Researcher: The target is the SUF system Fe-S cluster assembly regulator from the PVC group, possibly just one domain of it.

Target sequence: MLRITKITDYGFILLAHMAKAEKDQLHNAKDLSAAIGIPLPTVSKVLKILTQGHILKSHQGSKGGYSLSKSADEITAAEIIEAVEGPVAITDCSSAEGCERNCPISPSWQRVNDAVLGALNGLTLGDMADGGCK

Starting minibinder: QNWEEELIAVFDTYREGYKFISYLINELGFSFEEEARYKKGMFWLLKKGKYYVLLDAEEEGDDVTIYVYLYRNLNQ

Modelled complex:
């Protein structure tokens, strides 16, 4: 069973909330924490991670906050996962660093990894925010 | 929403970070809330009552900097 981390799940929850808001709306960490019910330290850290990964833009000033870097229909689940976790890899043998041993099943796991990545690239934040029914 | 946030320590090694986490748990009675690896490092969130401590380890090459933040939730 494929399972994403809790922090990545928080990323999807925050981004889906932002995707449902008005286009280009700014969101600050405190308001997001209150709306979703995730503790502020966690929300703040996840927002920073997503900004470092170019999923979000940060805006300075008293009216500052975070906004999506591009349309929710242009942000894929694969991009979100990569921003939080790094390149998508099902096993160490599928990762950028790879398995140091010459694993005899590595080609089979790479095929599985590519299939998963393909599905994730086909799913947008817009799809996820709309409940996937479009 | 009322939160207080303060940077209370900066460490240059994972060893110092783990020692501080052990101190929070064993001496001050904090409990784990979150632990996660992310693209640029790791973070830990610990909680006791209204207090949260976030340790954020940011890696750069072979170096790490661990920022330690104290948060207090005033709207419980």
């Amino acid at each position: 069973m494929l399972r994403i981390t809790k922090i990545t799940d928080y990323g999807f929850i925050l981004l889906a909330h932002m995707a449902k808001a008005e286009k280009d709306q700014l969101h600050n960490a405190k308001d997001l924490s209150a709306a979703i019910g995730i503790p502020l330290p966690t929300v703040s850290k996840v927002l920073k991670i997503l900004t470092q990964g170019h999923i979000l833009k940060s805006h300075q000033g008293s009216k500052g906050g975070y906004s999506l870097s591009k349309s929710a229909d242009e942000i894929t689940a694969a991009e979100i996962i990569e921003a939080v976790e790094g390149p998508v890899a099902i096993t160490d043998c599928s990762s950028a660093e790879g398995c140091e041993r010459n694993c005899p099943i590595s080609p089979s796991w790479q095929r599985v990894n590519d299939a998963v990545l393909g599905a994730l690239n086909g799913l947008t934040l817009g799809d996820m925010a709309d409940g996937g029914c479009k | 929403q009322n939160w207080e946030e303060e940077l209370i320590a900066v460490f240059d090694t994972y060893r110092e970070g783990y020692k501080f986490i052990s101190y929070l748990i064993n001496e001050l009675g904090f409990s784990f809330e979150e632990e996660a690896r992310y693209k640029k490092g790791m973070f830990w969130l610990l909680k006791k009552g209204k207090y949260y401590v976030l340790l954020d380890a940011e890696e750069e090459g072979d170096d790490v900097t661990i920022y330690v933040y104290l948060y207090r939730n005033l709207n419980q």

Modeller: Every structure and binding outcome here is a computed prediction, not a measurement.

Researcher: What do K39R, L45P and Y52E do to the binder?

Modeller: Computed binding goes down. In the loop, Arg39 keeps the backbone hydrogen bond that Lys39 makes with target Val84. In strand 3, however, Leu45 rests on target Pro41, while Pro45 only grazes Thr42. In strand 4, Tyr52 covers target Pro39 and Pro41, and Glu52 reaches only Pro41. Poorer nonpolar cover for these prolines may be responsible, though the mutations' effects can't be separated.

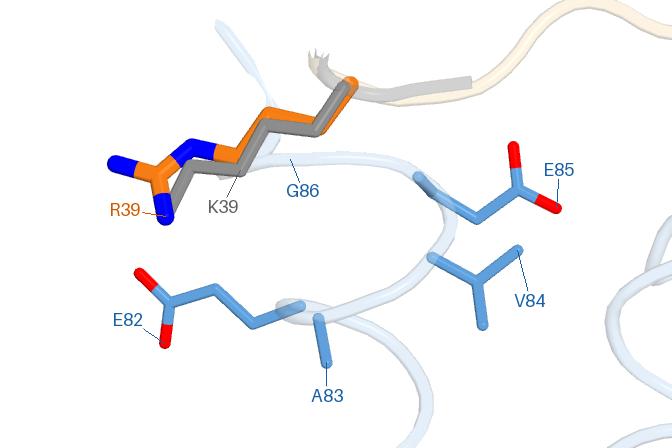
K39R beside target Glu82 to Gly86, with the old side chain gray, the new one orange and target residues blue. Here and below, any dashes link polar atoms that lie close in one sampled model; a bond that most other predictions lack is treated as absent in the text.

Researcher: How about E34L in strand 2, with D56Y and E58D in strand 4?

Modeller: Predicted affinity is lower. Leu34 still touches target Lys6 but loses the salt bridge to it and the hydrogen bond to Tyr10. Tyr56 likewise lies against target Lys45 without pairing with its charge, and the shorter Asp58 gives up a marginal contact. Removing acidic partners from these lysines probably hurts. The starting design remains the parent sequence.

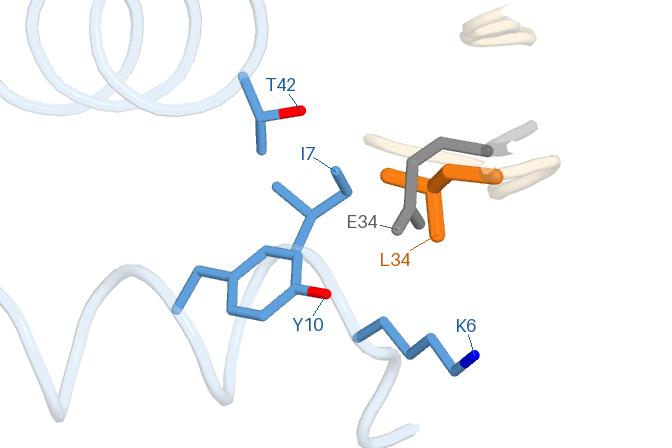
E34L with target Lys6, Ile7, Tyr10 and Thr42.

Researcher: And E35R in strand 2 with I66V in strand 5?

Modeller: Computed binding goes up, and both enter the parent sequence. Neither position touches the target steadily, before or after, so any effect is presumably indirect. Elsewhere, binder Glu58 gains a salt bridge with target Lys45, and Gln1 a backbone hydrogen bond with target Lys30, while Glu34 loses its bond to target Tyr10.

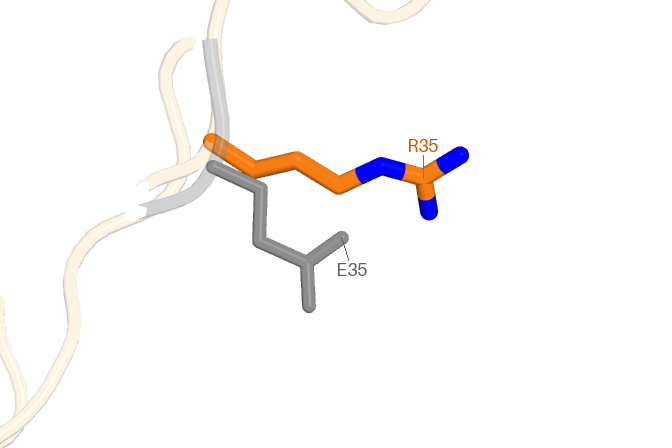
E35R, with no target residue near enough to draw.

Researcher: What happens with L45W alone?

Modeller: Predicted affinity is much lower, so Leu45 stays. The variant has no reliable placement on the target, leaving no new contacts to interpret. Leucine fits against target Pro41, and tryptophan's large, rigid rings may be too much for that space.

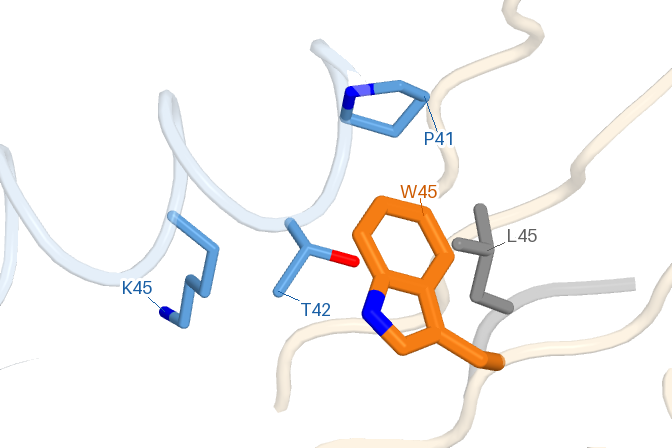
L45W with target Pro41, Thr42 and Lys45.

Researcher: What about E58T?

Modeller: It sends computed binding down. Threonine is short and neutral, and the salt bridge from Glu58 to target Lys45 disappears. Binder Gln1 also loses its hydrogen bond, while Phe43 gains contact with target Ile49. The missing charge pair is the most direct explanation, and Glu58 is retained.

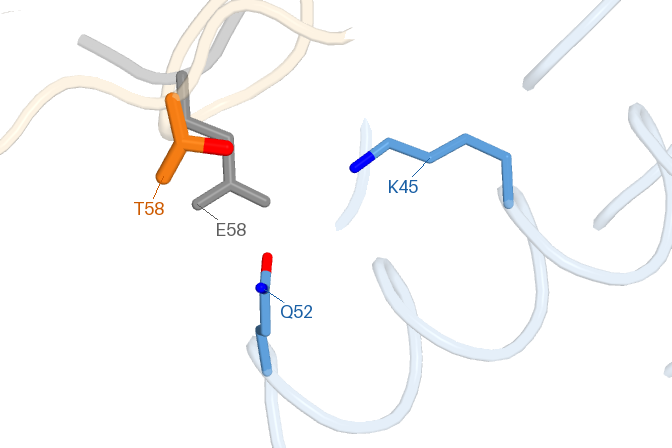
E58T with target Lys45 and Gln52.

Researcher: Suppose K39D, D56E and Y71F come together?

Modeller: Computed binding goes down sharply. Asp39 keeps the loop's contacts, but puts a negative charge near target Glu85. Glu56 forms salt bridges with target Lys45 and Lys48, while Glu58 loses its own. In strand 5, Tyr71 lies against target Leu40 and Pro41, but Phe71, lacking the hydroxyl, touches only Pro41. Any of these could contribute, and none is carried forward.

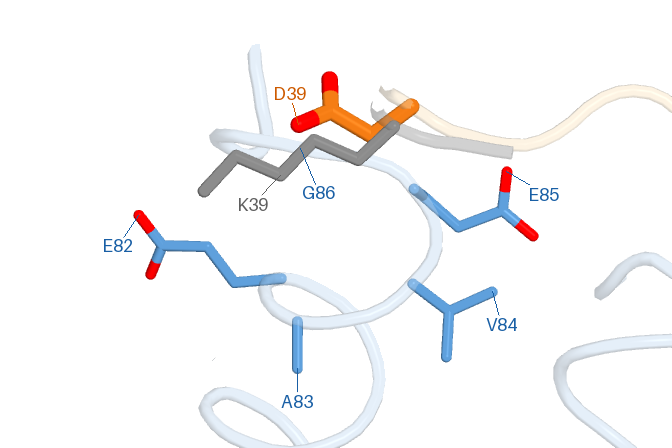
K39D alongside target Glu82 to Gly86.

Researcher: How does the binder fare with W3Y, Y38D and K39E?

Modeller: Its predicted affinity is far lower, and the modelled arrangement is too uncertain to read. In the parent sequence, Trp3 in strand 1 covers target Leu40 and Pro41. Loop residue Tyr38 rests on target Ile49 and Lys45, hydrogen bonding to the latter. Smaller side chains may sacrifice that packing, and Glu39 could be repelled by target Glu85.

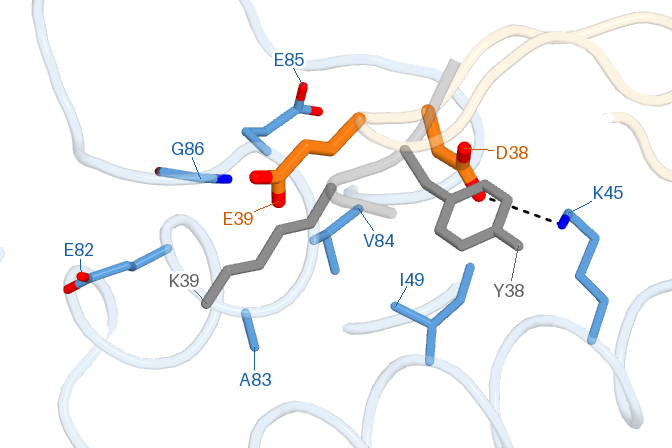
K39E and Y38D with target Lys45, Ile49 and Glu82 to Gly86.

Researcher: And K39N paired with Y71L?

Modeller: Computed binding goes a long way down, with no trustworthy docked structure. Leucine lacks the broad ring that Tyr71 lays against target Leu40 and Pro41. Asparagine lacks the length and positive charge that Lys39 offers near target Glu85. Either could matter, and the parent sequence stands.

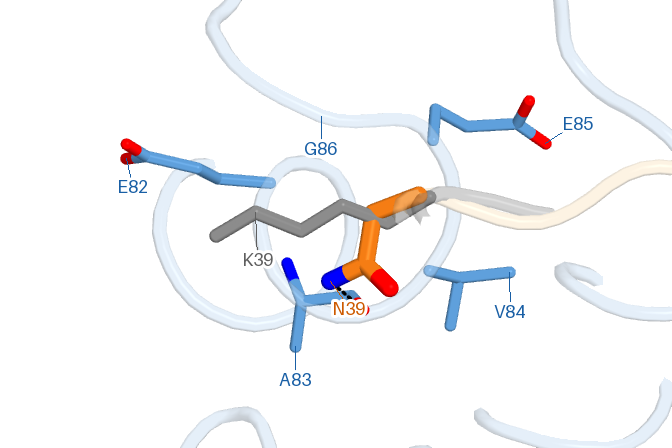
K39N next to target Glu82 to Gly86.

Researcher: What comes of Y38E, K39A and L45F?

Modeller: Lower predicted affinity. Glu38 forms a salt bridge with target Lys45, and Phe45 extends from Pro41 to Thr42 and Lys45. Ala39 keeps the backbone bond to target Val84 but no longer lies against Glu85 and Gly86. Binder Glu34 also loses its salt bridge with target Lys6, Ala36 leaves Ile7, and Gln1 loses its bond to Lys30. The local gains may come at the expense of the wider fit.

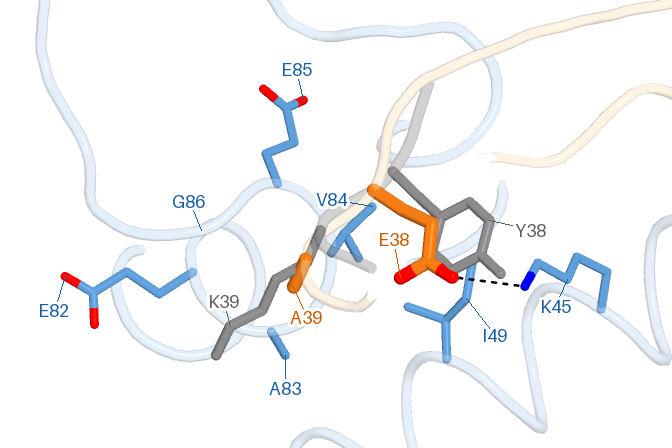
K39A and Y38E with target Lys45, Ile49 and Glu82 to Gly86.

Researcher: What if D56E is combined with E58S?

Modeller: Predicted affinity is much lower, and the binder's position becomes uncertain. In the parent sequence, Asp56 and Glu58 both pair with target Lys45. Serine removes one charge and glutamate lengthens the other side chain, which may upset the geometry around that lysine.

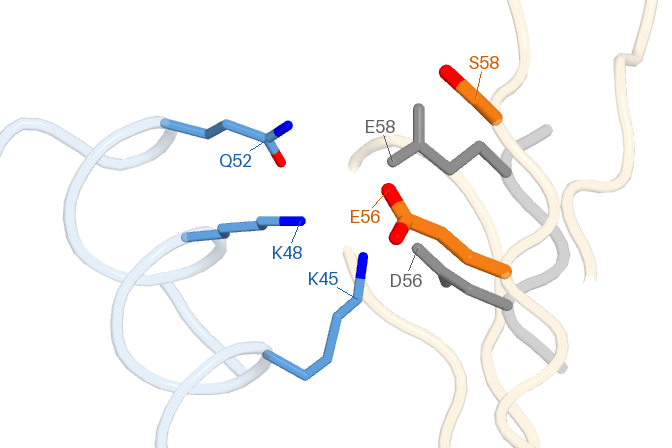
D56E and E58S with target Lys45, Lys48 and Gln52.

Researcher: How about Q1L, at the binder's N-terminus, with E58N?

Modeller: Computed binding goes down steeply. Leu1 rests against target Lys30 and Ala34, replacing Gln1's backbone hydrogen bond to Lys30. Neutral Asn58 only brushes target Lys45, with no salt bridge. That loss fits the E58T result, though Q1L may share responsibility. Neither is kept.

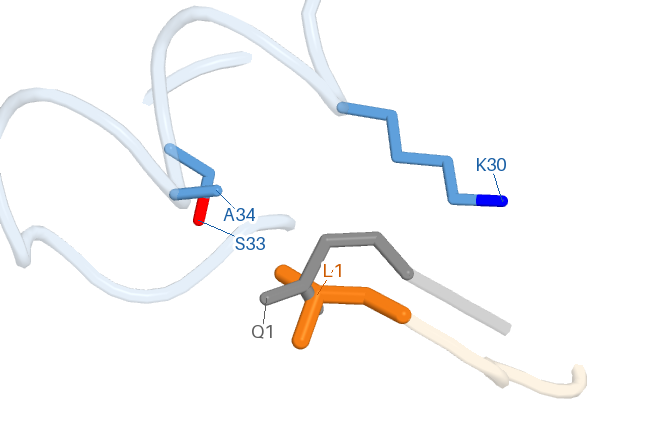
Q1L with target Lys30, Ser33 and Ala34.

Researcher: What does F43L do in strand 3?

Modeller: Predicted affinity comes out lower. Leu43 touches target Ile7 and Lys45 just as Phe43 does, although binder Trp3 slips off target Pro41 and Gln1 loses its hydrogen bond. These contacts don't settle the cause, but a flat ring may fill the space better. Phe43 stays.

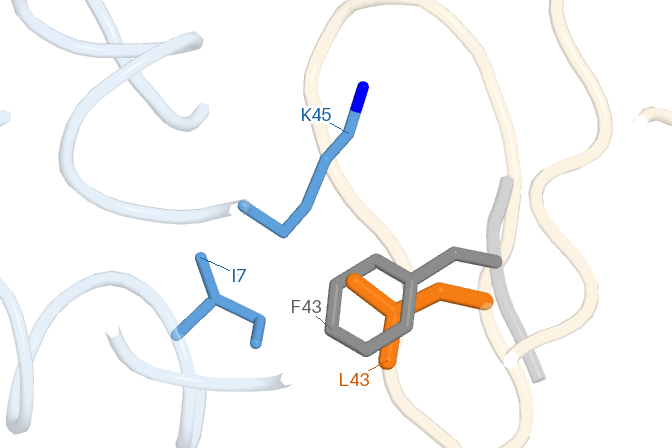
F43L with target Ile7 and Lys45.

Researcher: And A36L, K40H and L54F together?

Modeller: Predicted affinity is higher, and all three join the parent sequence. In strand 2, Ala36 touches only target Ile7, whereas Leu36 also reaches Lys6 and Tyr10. In strand 4, Phe54 settles against target Pro41 and Lys45, which Leu54 only skims. Loop position 40 remains in marginal contact with target Gln52.

Binder Glu34 regains its bond to target Tyr10, Phe43 reaches Thr42, and Leu45 reaches Pro39. Fuller nonpolar packing plausibly explains the gain, though no mutation is isolated. Gln1's hydrogen bond and Trp3's contact with target Pro41 are lost here too, so neither looks essential.

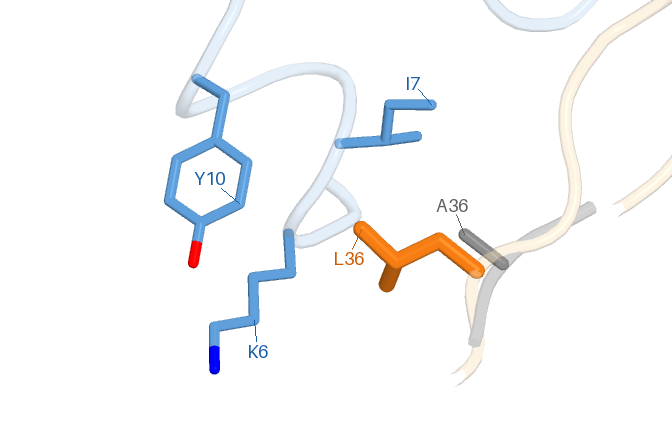
A36L with target Lys6, Ile7 and Tyr10.

Researcher: What about E34F on that sequence?

Modeller: Computed binding goes far down. Phe34 touches target Thr42 but cannot supply the salt bridge to Lys6 or the hydrogen bond to Tyr10. Binder Leu36 loses those same residues, and Lys39 loses target Glu85. As the round containing E34L also suggests, this site seems to need a polar, charged partner. Glu34 stays.

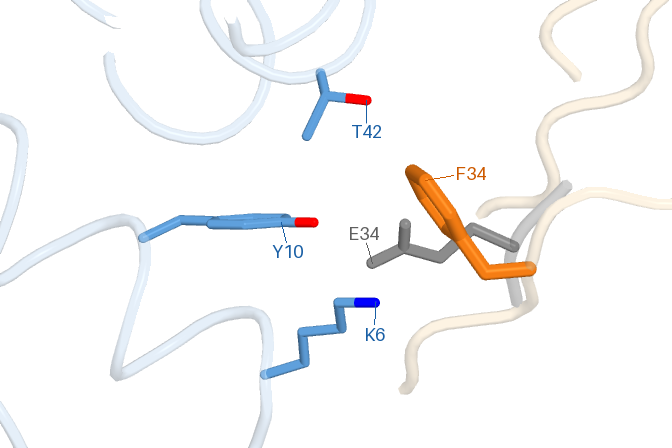
E34F with target Lys6, Tyr10 and Thr42.

Researcher: What is the effect of L46F, in strand 3?

Modeller: Computed binding goes up, so Phe46 is carried forward. Neither leucine nor phenylalanine makes lasting contact with the target, and the contacts don't explain the gain. The ring might support the strand from within the binder, but that is conjecture.

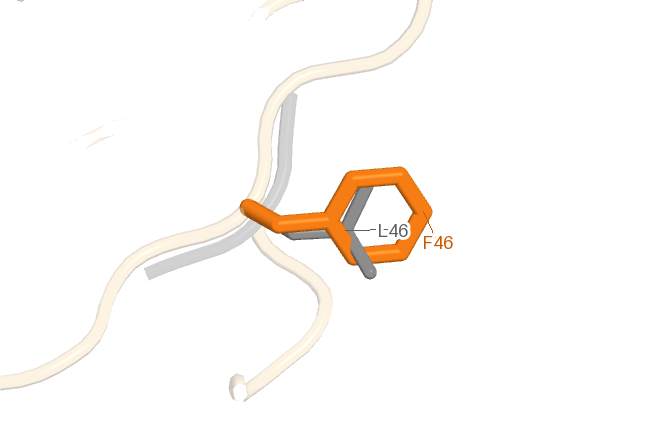
L46F, with no target residue close enough to show.

Researcher: And D56L with E58W?

Modeller: Predicted affinity is far lower, and no dependable binding arrangement emerges. Both acids that pair with target Lys45 become hydrophobic, probably leaving its charge poorly satisfied, and tryptophan adds bulk as well. The parent sequence is unchanged.

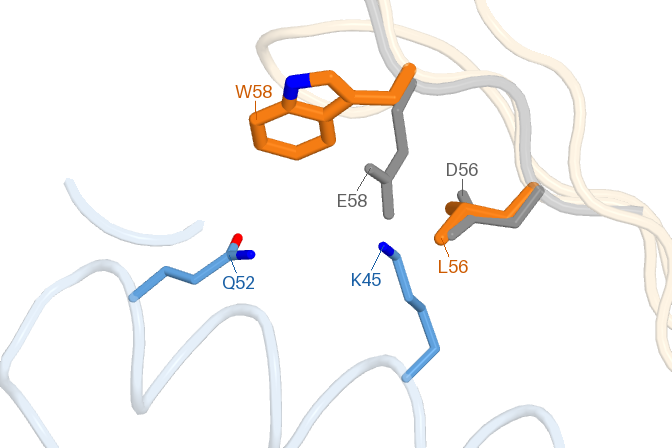
E58W and D56L, laid onto the earlier design's pose, with target Lys45 and Gln52.

Researcher: Which design comes out best overall?

Modeller: The one carrying E35R, A36L, K40H, L46F, L54F and I66V. Its predicted affinity is far higher than the starting design's, and its interface is modelled with confidence.

Final sequence: QNWEEELIAVFDTYREGYKFISYLINELGFSFEERLRYKHGMFWLFKKGKYYVFLDAEEEGDDVTVYVYLYRNLNQ

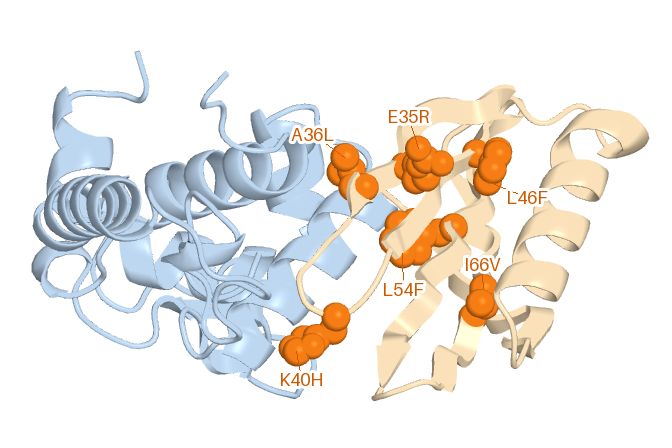
The final complex, with the target pale blue, the binder pale orange and side chains that differ from the start as orange spheres.

Researcher: What does this target want from a binder?

Modeller: The predictions favor acidic partners for its lysines, surrounded by nonpolar packing. Binder Glu34 pairs with target Lys6 and hydrogen bonds to Tyr10 and Thr42. Asp56 and Glu58 pair with target Lys45, while Tyr38, Phe43 and Phe54 lie against it.

The target's Pro39, Leu40 and Pro41 patch suits binder aromatics at 3, 52, 54 and 71, with a medium-sized leucine at 45. Around target Ile7, the predictions favor Leu36 and the rings of Tyr38 and Phe43. Binder Lys39 makes a backbone bond to target Val84. Every variant replacing it has lower predicted affinity, though always alongside other mutations. Positions off the interface, such as 46, can also help.

The predictions argue against hydrophobic replacements for the acids at 34, 56 and 58, shortening or neutralizing Glu58, putting tryptophan at 45, and trading the ring at 43 for leucine. More tentatively, they disfavor an acid at 39 and smaller side chains in place of the interface tyrosines.